Scientist: The target is a bacterial methylated-DNA--protein-cysteine methyltransferase, a DNA repair enzyme, and the binder is an 86-residue miniprotein.

Target sequence: MMYHWIMDSPVGGLLLEGYDDRLHFIHFDASPPPIPHLGSKQAESPFREAIRQLSAYFSGELKTFSLDIHLEGTPFQLKVWQALREIPYGRTASYGDIARRIDNPRASRAVGGANHRNPLPIVIPCHRVIGADGRLVGFGGGITVKESLLNLEKAYLKGQNRA

Starting binder sequence: PSERLKKLAEELKKTFTNEEFDKELDKLLKDYEKGLQDDDEFLAALMNIIVKYVKKEDADKLEKILKKYGVREDDRKDVVKDVRKK

Modelled complex:
């Protein structure tokens, strides 16, 4: 049975969707607003751990997610999304960097497409991929959300630096 | 799916006859027609198959076909360069 829940966040409402305590989708607030999967039931309890970790992320307390997730996509998409998970908090990589990491250096534009189609943004850090010139493209939540996430991570790293 | 990209793959099959090349392009076309790949994923996979099977001596012919179907200049030059290096 698929469930959904909307949580509040500094970047707007987040629509969470999942099955059997596994997180499947995060959707940013948008125009038009995201619609839950047909037949999914509204319930918070399947998402308690996801909400806890996402809340901790937005407060700067969590830098690495440890959620039980489910990913479906093309073999190419799955490789890209796995490579995204390796980008450290507060760091960025270019689309070309990701293409090289998956041993497909010709695929920078396709990496951008896969980045845009990431079903679990934030948890799989697609916002940490930027153009080689620093441009913010290929993000499904829009440039404003991407900037907010990058700035949040930068700010908490600076405020939490210790020797 | 783009008709231009499907026609590109079909012309490549006709031009560079090779049993394994044909099999890989057919599989790629099947996946593309089912919506399992977008245009950029299709092109990246196609370019990899081209480098694997198209012979060095056919590089100029390859470039003309890629240009005919509107493949971006940087992509054309990159893949043709790798074919010439074989």
């Amino acid at each position: 049975m698929m469930y959904h829940w909307i949580m509040d966040s500094p970047v707007g409402g987040l629509l969470l969707e999942g099955y059997d305590d596994r997180l499947h989708f995060i959707h940013f607030d948008a125009s038009p607003p995201p619609i839950p999967h047909l037949g999914s039931k509204q319930a918070e309890s399947p998402f308690r751990e996801a909400i806890r970790q996402l809340s901790a992320y937005f407060s700067g307390e969590l830098k690495t997610f440890s959620l039980d997730i489910h990913l479906e996509g093309t073999p190419f998409q799955l490789k890209v999304w796995q490579a995204l998970r390796e980008i450290p908090y507060g760091r960025t990589a270019s689309y070309g960097d990701i293409a090289r990491r998956i041993d497909n250096p010709r695929a920078s534009r396709a990496v951008g497409g896969a980045n845009h189609r990431n079903p679990l943004p934030i948890v799989i850090p697609c916002h940490r991929v930027i153009g080689a010139d620093g441009r913010l493209v290929g993000f499904g939540g829009g440039i404003t959300v991407k900037e907010s996430l990058l700035n949040l991570e930068k700010a908490y790293l600076k405020g939490q630096n210790r020797a | 799916p783009s008709e231009r990209l499907k026609k590109l793959a079909e012309e490549l099959k006709k031009t560079f006859t090779n049993e394994e090349f044909d099999k890989e392009l057919d599989k790629l076309l099947k996946d593309y027609e089912k919506g399992l790949q977008d245009d950029d994923e299709f092109l990246a996979a196609l370019m990899n198959i081209i480098v694997k099977y198209v012979k060095k001596e056919d590089a100029d012919k390859l470039e003309k076909i890629l240009k005919k179907y509107g493949v971006r200049e940087d992509d054309r030059k990159d893949v043709v360069k790798d074919v010439r290096k074989k």

What does the site look like?

Colleague: The target presents Pro75, Phe76, Gln77, Arg109, Ala110 and Arg117 on helices, and Thr74, Asn104, Arg106 and Ala107 on loops. The binder meets them mainly with its third and fifth helices. All structures and binding effects here are model predictions, so experiments might show something different.

Scientist: The first variant changes the binder's leucine 36 to lysine and aspartate 82 to glutamate. Leu36, in a loop, grazes the target's Thr74, while Asp82, in helix 5, lies against its Arg106 in a salt bridge. Would this be preferred over the starting design?

Colleague: No, the start is predicted to bind better, and stays the current lead. The variant has no reliable pose. An added positive charge or a longer acid could be responsible, but they arrive together.

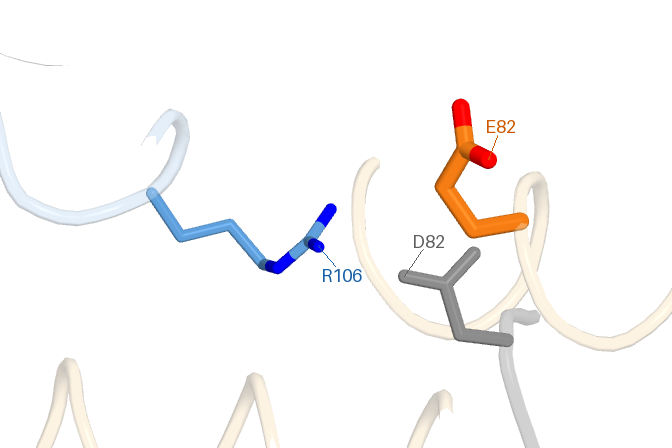
Aspartate 82 to glutamate near the target's Arg106, with the old side chain gray, the new one orange and target residues blue. In every panel, a dashed line is a polar contact in that particular model; the text goes by what most predictions agree on, which may be fewer bonds.

Scientist: Take arginine 72 to phenylalanine. This loop arginine rests against the target's Arg109, with their positive charges close. Would the edit help or hurt?

Colleague: It helps in the model, and this becomes the current lead. Phe72 still lies against Arg109, and the binder's Glu41 gains contact with the target's Thr74. The ring probably keeps the packing while removing the repulsion.

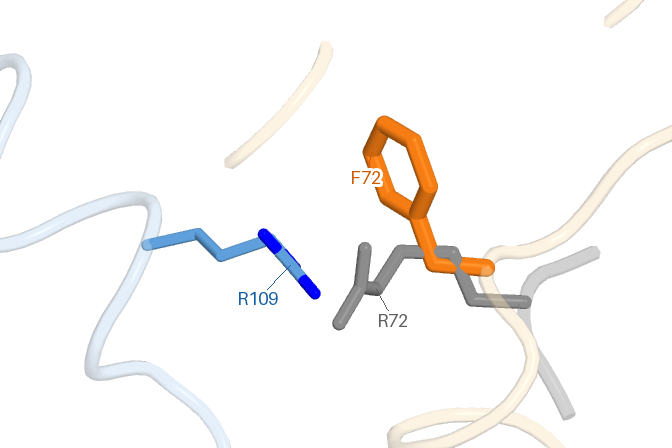
Arginine 72 to phenylalanine beside the target's Arg109.

Scientist: Which way does affinity move with aspartate 82 to tryptophan, replacing that salt-bridge partner of the target's Arg106?

Colleague: Sharply downward, by prediction, with no dependable pose. Tryptophan cannot supply the negative charge, and its bulk may fit poorly here.

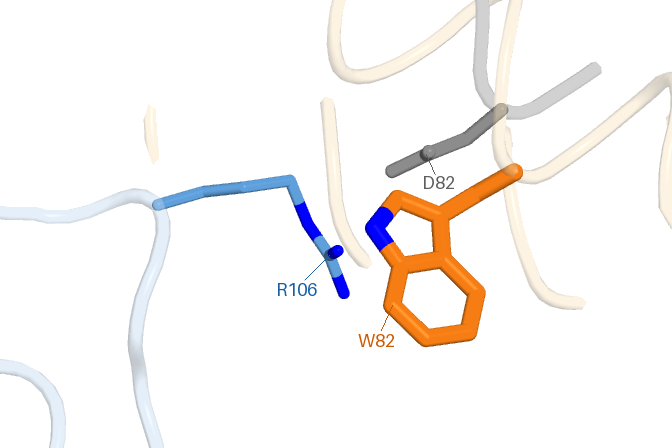
Aspartate 82 to tryptophan near the target's Arg106.

Scientist: Glu41, in helix 3, hydrogen-bonds to the target's Thr74 and lies against both Thr74 and Phe76. If I drop glutamate 41 to aspartate from the panel, do I miss a better binder?

Colleague: No, drop it; predicted binding declines steeply, and the pose is uncertain. Aspartate keeps the charge but is one carbon shorter, so reach probably matters for the hydrogen bond and packing.

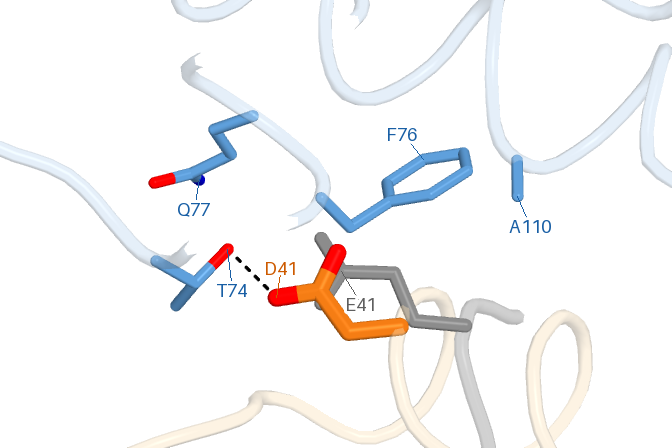
Glutamate 41 to aspartate amid the target's Thr74, Phe76, Gln77 and Ala110.

Scientist: Consider aspartate 40 to leucine with phenylalanine 72 to isoleucine. Asp40, in helix 3, sits against the target's Arg109 and Ala110, and Phe72 against Arg109. I say the pair impairs recognition. True?

Colleague: Not true; predicted recognition stays steady, and the current lead is unchanged. Leu40 and Ile72 keep the same partners. That suggests position 72 can do without an aromatic ring, though the edits could offset each other.

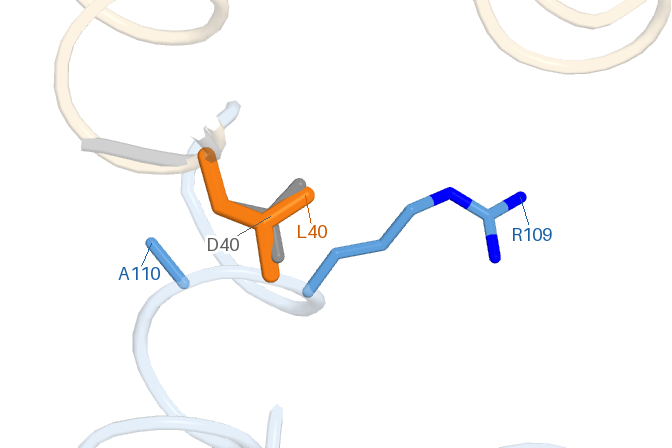
Aspartate 40 to leucine beside the target's Arg109 and Ala110.

Scientist: Now pair aspartate 40 to leucine with aspartate 75 to glutamate. Asp75, in helix 5, forms a salt bridge with the target's Arg109. Would this be preferred over the current lead?

Colleague: No, neither is predicted to bind better. Leu40 again touches the target's Arg109 and Ala110, while Glu75 keeps the bridge and also packs against Arg109. Either length of acid seems able to reach this flexible partner.

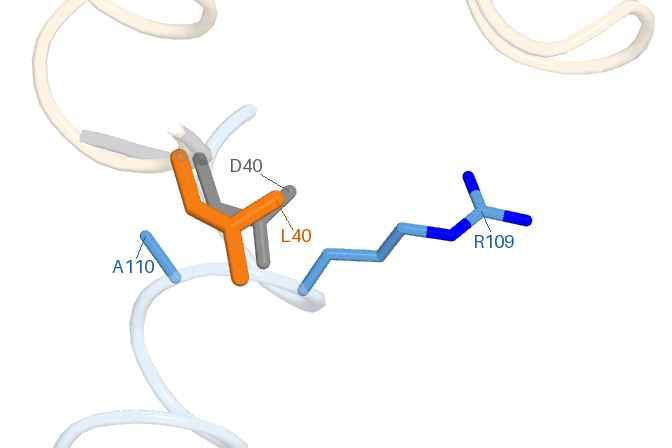
Aspartate 40 to leucine, with the target's Arg109 and Ala110.

Scientist: What about glutamate 41 to proline with valine 51 to lysine? Both are in helix 3, where Glu41 meets the target's Thr74 and Phe76, and Val51 brushes its Arg106. Help or hurt?

Colleague: They hurt badly in the model, leaving no trustworthy pose. Proline loses the side-chain hydrogen bond and can distort a helix, while lysine brings positive charge near an arginine. Either could explain it.

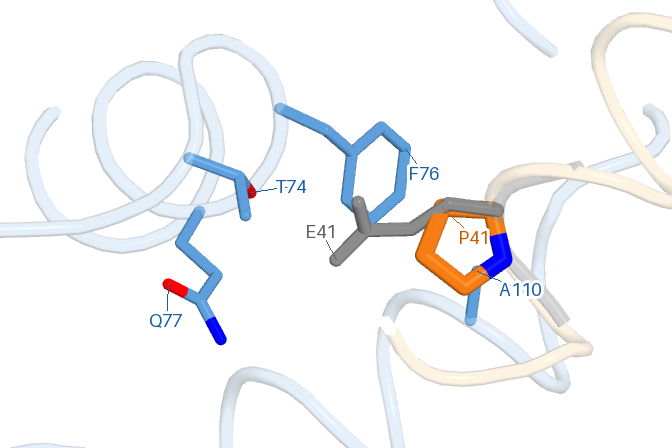
Glutamate 41 to proline, laid onto the earlier design's pose near the target's Thr74, Phe76, Gln77 and Ala110.

Scientist: Where does affinity go with aspartate 40 to leucine alone, at its spot against the target's Arg109 and Ala110?

Colleague: Nowhere; computed affinity stays about level, so we keep Asp40. Leucine touches the same residues, suggesting that the aspartate's charge is dispensable. It also makes it likelier that the Ile72 and Glu75 edits are each roughly neutral.

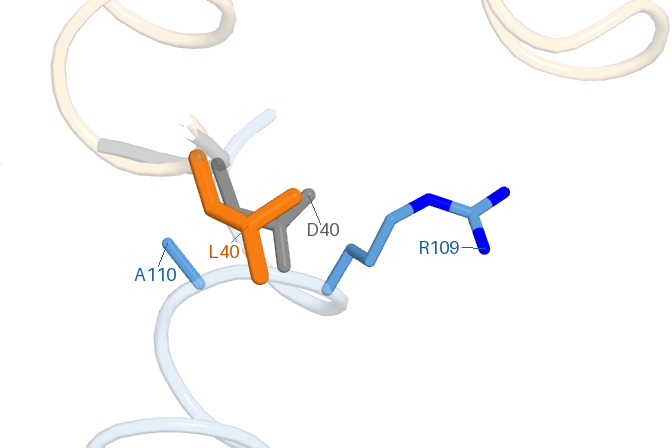
The single edit aspartate 40 to leucine by the target's Arg109 and Ala110.

Scientist: Thr17 sits in a binder loop, with no lasting target contact. Would skipping threonine 17 to proline mean missing a better binder?

Colleague: No, it is expected to bind about the same. Pro17 makes no lasting contact either, and the loop apparently accepts its stiffer backbone.

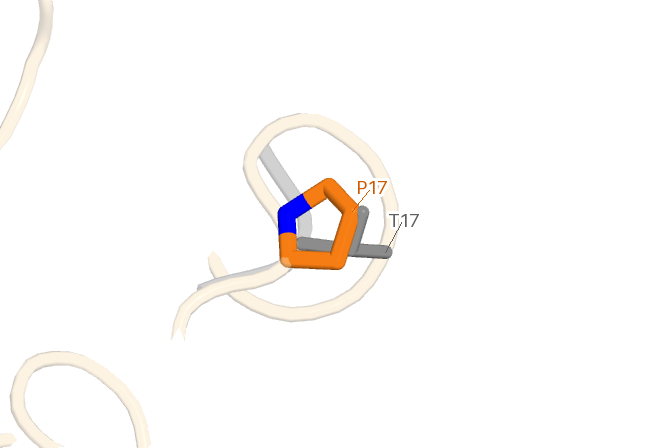
Threonine 17 to proline, with no target residue close enough to draw.

Scientist: Met47, in helix 3, only skims the target's Arg106. Suppose I claim that methionine 47 to phenylalanine impairs recognition. True?

Colleague: Not true; modelled recognition holds steady. Phe47 settles against Arg106, but the binder's Asp78 loses its salt bridge to that arginine. The gain and loss may cancel, and Met47 stays.

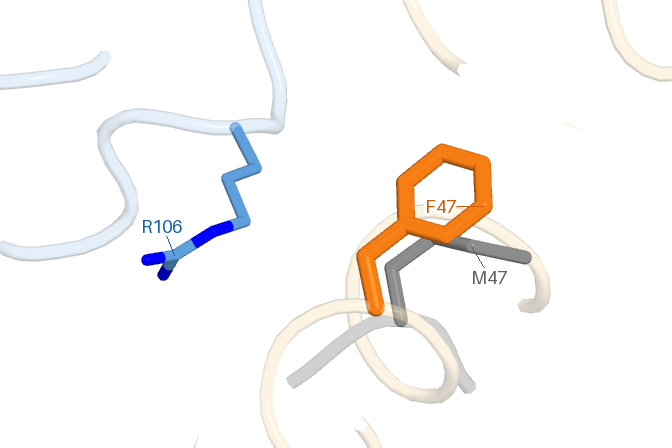
Methionine 47 to phenylalanine beside the target's Arg106.

Scientist: Would phenylalanine 72 to tyrosine, changing the ring that rests on the target's Arg109, be preferred over the current lead?

Colleague: No, the predictions put them about even. Tyr72 rests on Arg109 too, and its hydroxyl appears to add little. We keep Phe72.

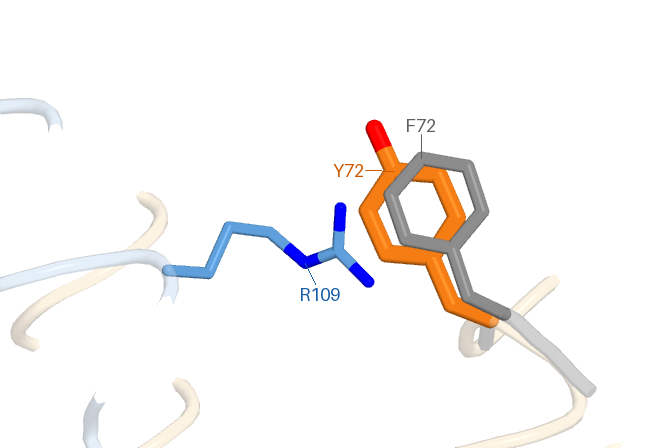
Phenylalanine 72 to tyrosine next to the target's Arg109.

Scientist: Would glutamate 41 to arginine help or hurt, replacing the acid that meets the target's Thr74 and Phe76?

Colleague: It is predicted to hurt greatly, and no convincing pose emerges. Arginine is longer and oppositely charged. Since the shorter aspartate also fares badly, this spot seems to need glutamate's particular combination of length and chemistry.

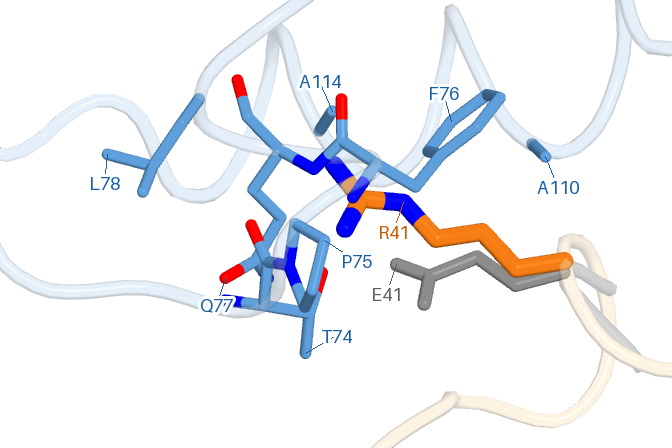
Glutamate 41 to arginine, laid onto the earlier design's pose among target residues including Thr74, Phe76 and Ala110.

Scientist: In helix 5, Asp75 bridges to the target's Arg109, and Val79 lightly touches its Arg106. Which direction does affinity take with aspartate 75 to methionine plus valine 79 to isoleucine?

Colleague: Downward, in the model. Ile79 packs against Arg106, but Met75 hardly reaches Arg109, and the binder's Glu41 stops packing on the target's Thr74. The lost salt bridge is a plausible cause, though neither edit is isolated.

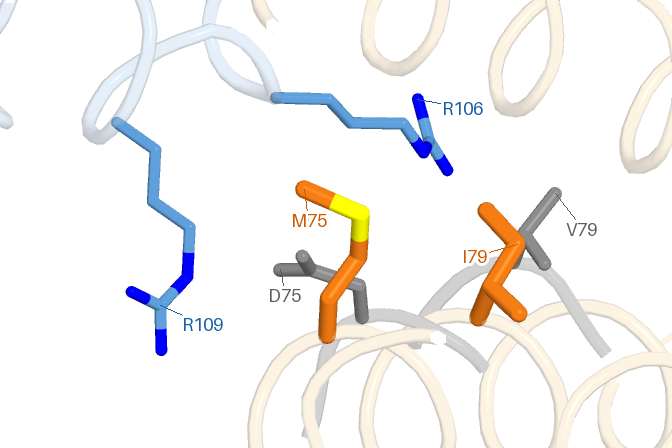
Aspartate 75 to methionine and valine 79 to isoleucine, with the target's Arg106 and Arg109.

Scientist: Asn48, in helix 3, hydrogen-bonds to the target's Asn104 and Arg106, and Phe72 lies on its Arg109. I'm tempted to leave out asparagine 48 to arginine with phenylalanine 72 to glutamate. Would I miss a better binder?

Colleague: No, predicted binding falls a long way, and the pose is unresolved. Arg48 could disrupt those hydrogen bonds and repel Arg106, while Glu72 gives up the ring's packing surface. We cannot divide the blame.

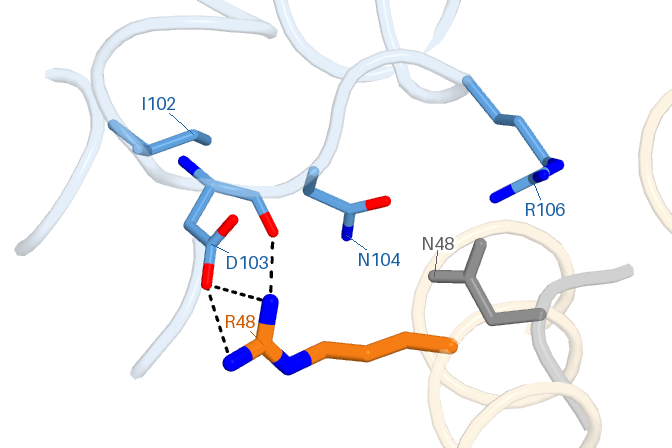
Asparagine 48 to arginine near the target's Ile102, Asp103, Asn104 and Arg106.

Scientist: Here is another statement: aspartate 40 to tyrosine, at the contact with the target's Arg109 and Ala110, impairs recognition. True?

Colleague: True, as predicted, and the variant lacks a reliable pose. Leucine is tolerated there, so losing the charge is an unlikely explanation. The large, rigid ring more probably fits poorly.

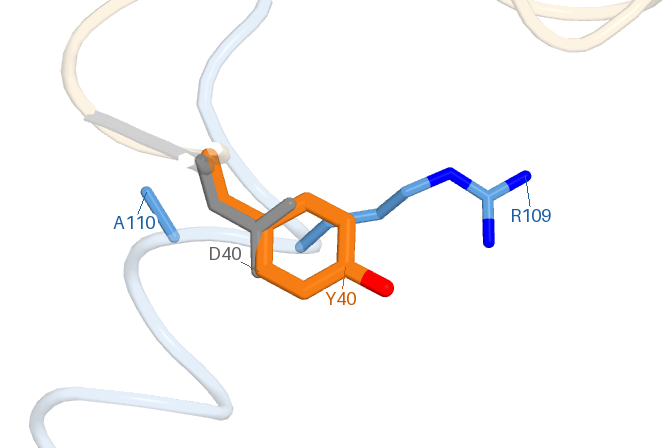
Aspartate 40 to tyrosine beside the target's Arg109 and Ala110.

Scientist: Ala44, in helix 3, sits against the target's Ala107. Would the alanine 44 to lysine variant be preferred?

Colleague: No, the current lead is predicted to bind far better, and the variant finds no clear placement. Two alanines in contact imply a close approach, probably with little room for a long, charged side chain.

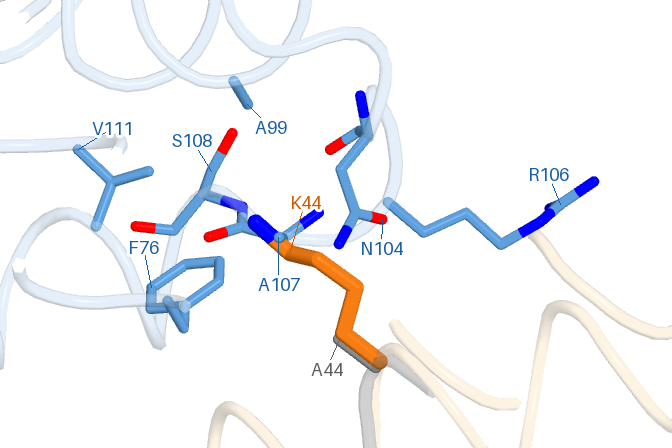
Alanine 44 to lysine, laid onto the earlier design's pose among target residues including Phe76, Arg106 and Ala107.

Scientist: Take aspartate 40 to leucine with leucine 43 to glutamate. Asp40 touches the target's Arg109 and Ala110, while Leu43, in the same helix, has no persistent target contact. Help or hurt?

Colleague: They help greatly in the model, and both enter the current lead. Leu40 keeps the old contacts, and Glu43 forms a salt bridge with Arg109, while the binder's Asp74 loses its own bridge to it. Since Leu40 alone changes little, Glu43 probably drives the gain by offering a better-placed charge. No variant has Glu43 without Leu40, however, so it may depend on that neighbor.

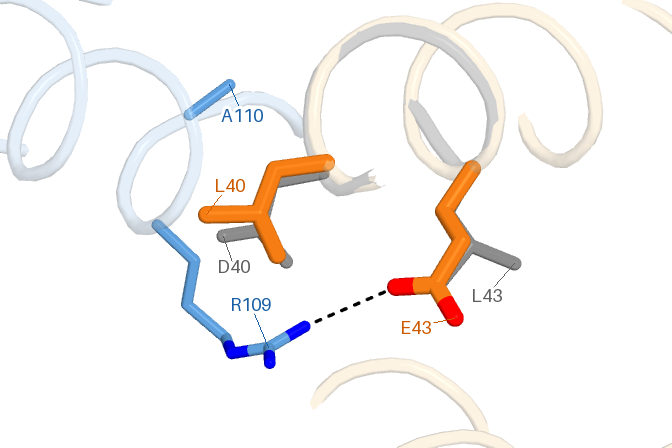
Aspartate 40 to leucine and leucine 43 to glutamate, with the target's Arg109 and Ala110.

Scientist: Gln37, in a binder loop, just grazes the target's Thr74. Which way does affinity move with glutamine 37 to tyrosine?

Colleague: Upward, by prediction, making this the current lead. Tyr37 also only grazes Thr74, so the contacts don't explain the gain.

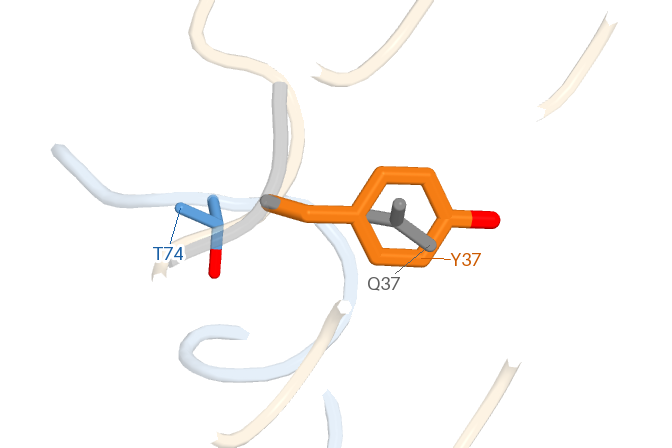
Glutamine 37 to tyrosine near the target's Thr74.

Scientist: Which design comes out best overall?

Colleague: That one, which carries glutamine 37 to tyrosine, aspartate 40 to leucine, leucine 43 to glutamate and arginine 72 to phenylalanine. It is predicted to bind far better than the start, with a confidently modelled interface.

Final binder sequence: PSERLKKLAEELKKTFTNEEFDKELDKLLKDYEKGLYDDLEFEAALMNIIVKYVKKEDADKLEKILKKYGVFEDDRKDVVKDVRKK

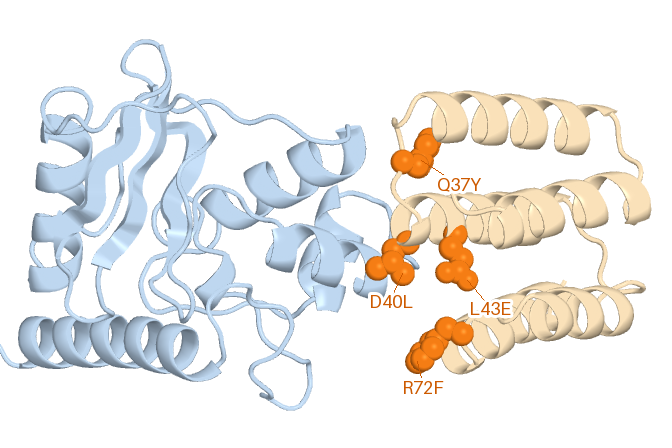
The whole final complex, with the target pale blue, the binder pale orange and side chains that differ from the start as orange spheres.

Scientist: So what does this target want from a binder?

Colleague: The predictions favor well-placed acids and uncharged packing around two of the target's arginines. Its Arg109 takes salt bridges from the binder's Glu43 and Asp75, with Leu40 and Phe72 lying against it. Glutamate appears acceptable at position 75, as do tyrosine and probably isoleucine at 72. The target's Arg106 pairs with the binder's Asp78 and Asp82 and rests against Val51.

Along binder helix 3, the predictions favor keeping glutamate at 41 for the target's Thr74 and Phe76, and a small alanine at 44 against its Ala107. Asn48 supplies hydrogen bonds to the target's Asn104 and Arg106, though its importance is never isolated. Tyrosine is favored at binder position 37, for reasons that remain unclear.

In the binder, they argue against arginine at 72, a shorter acid or an arginine at 41, lysine at 44, tyrosine at 40 and tryptophan at 82. Extra packing is not enough in itself, since the variants that gain it while losing a salt bridge are predicted to bind no better, or worse.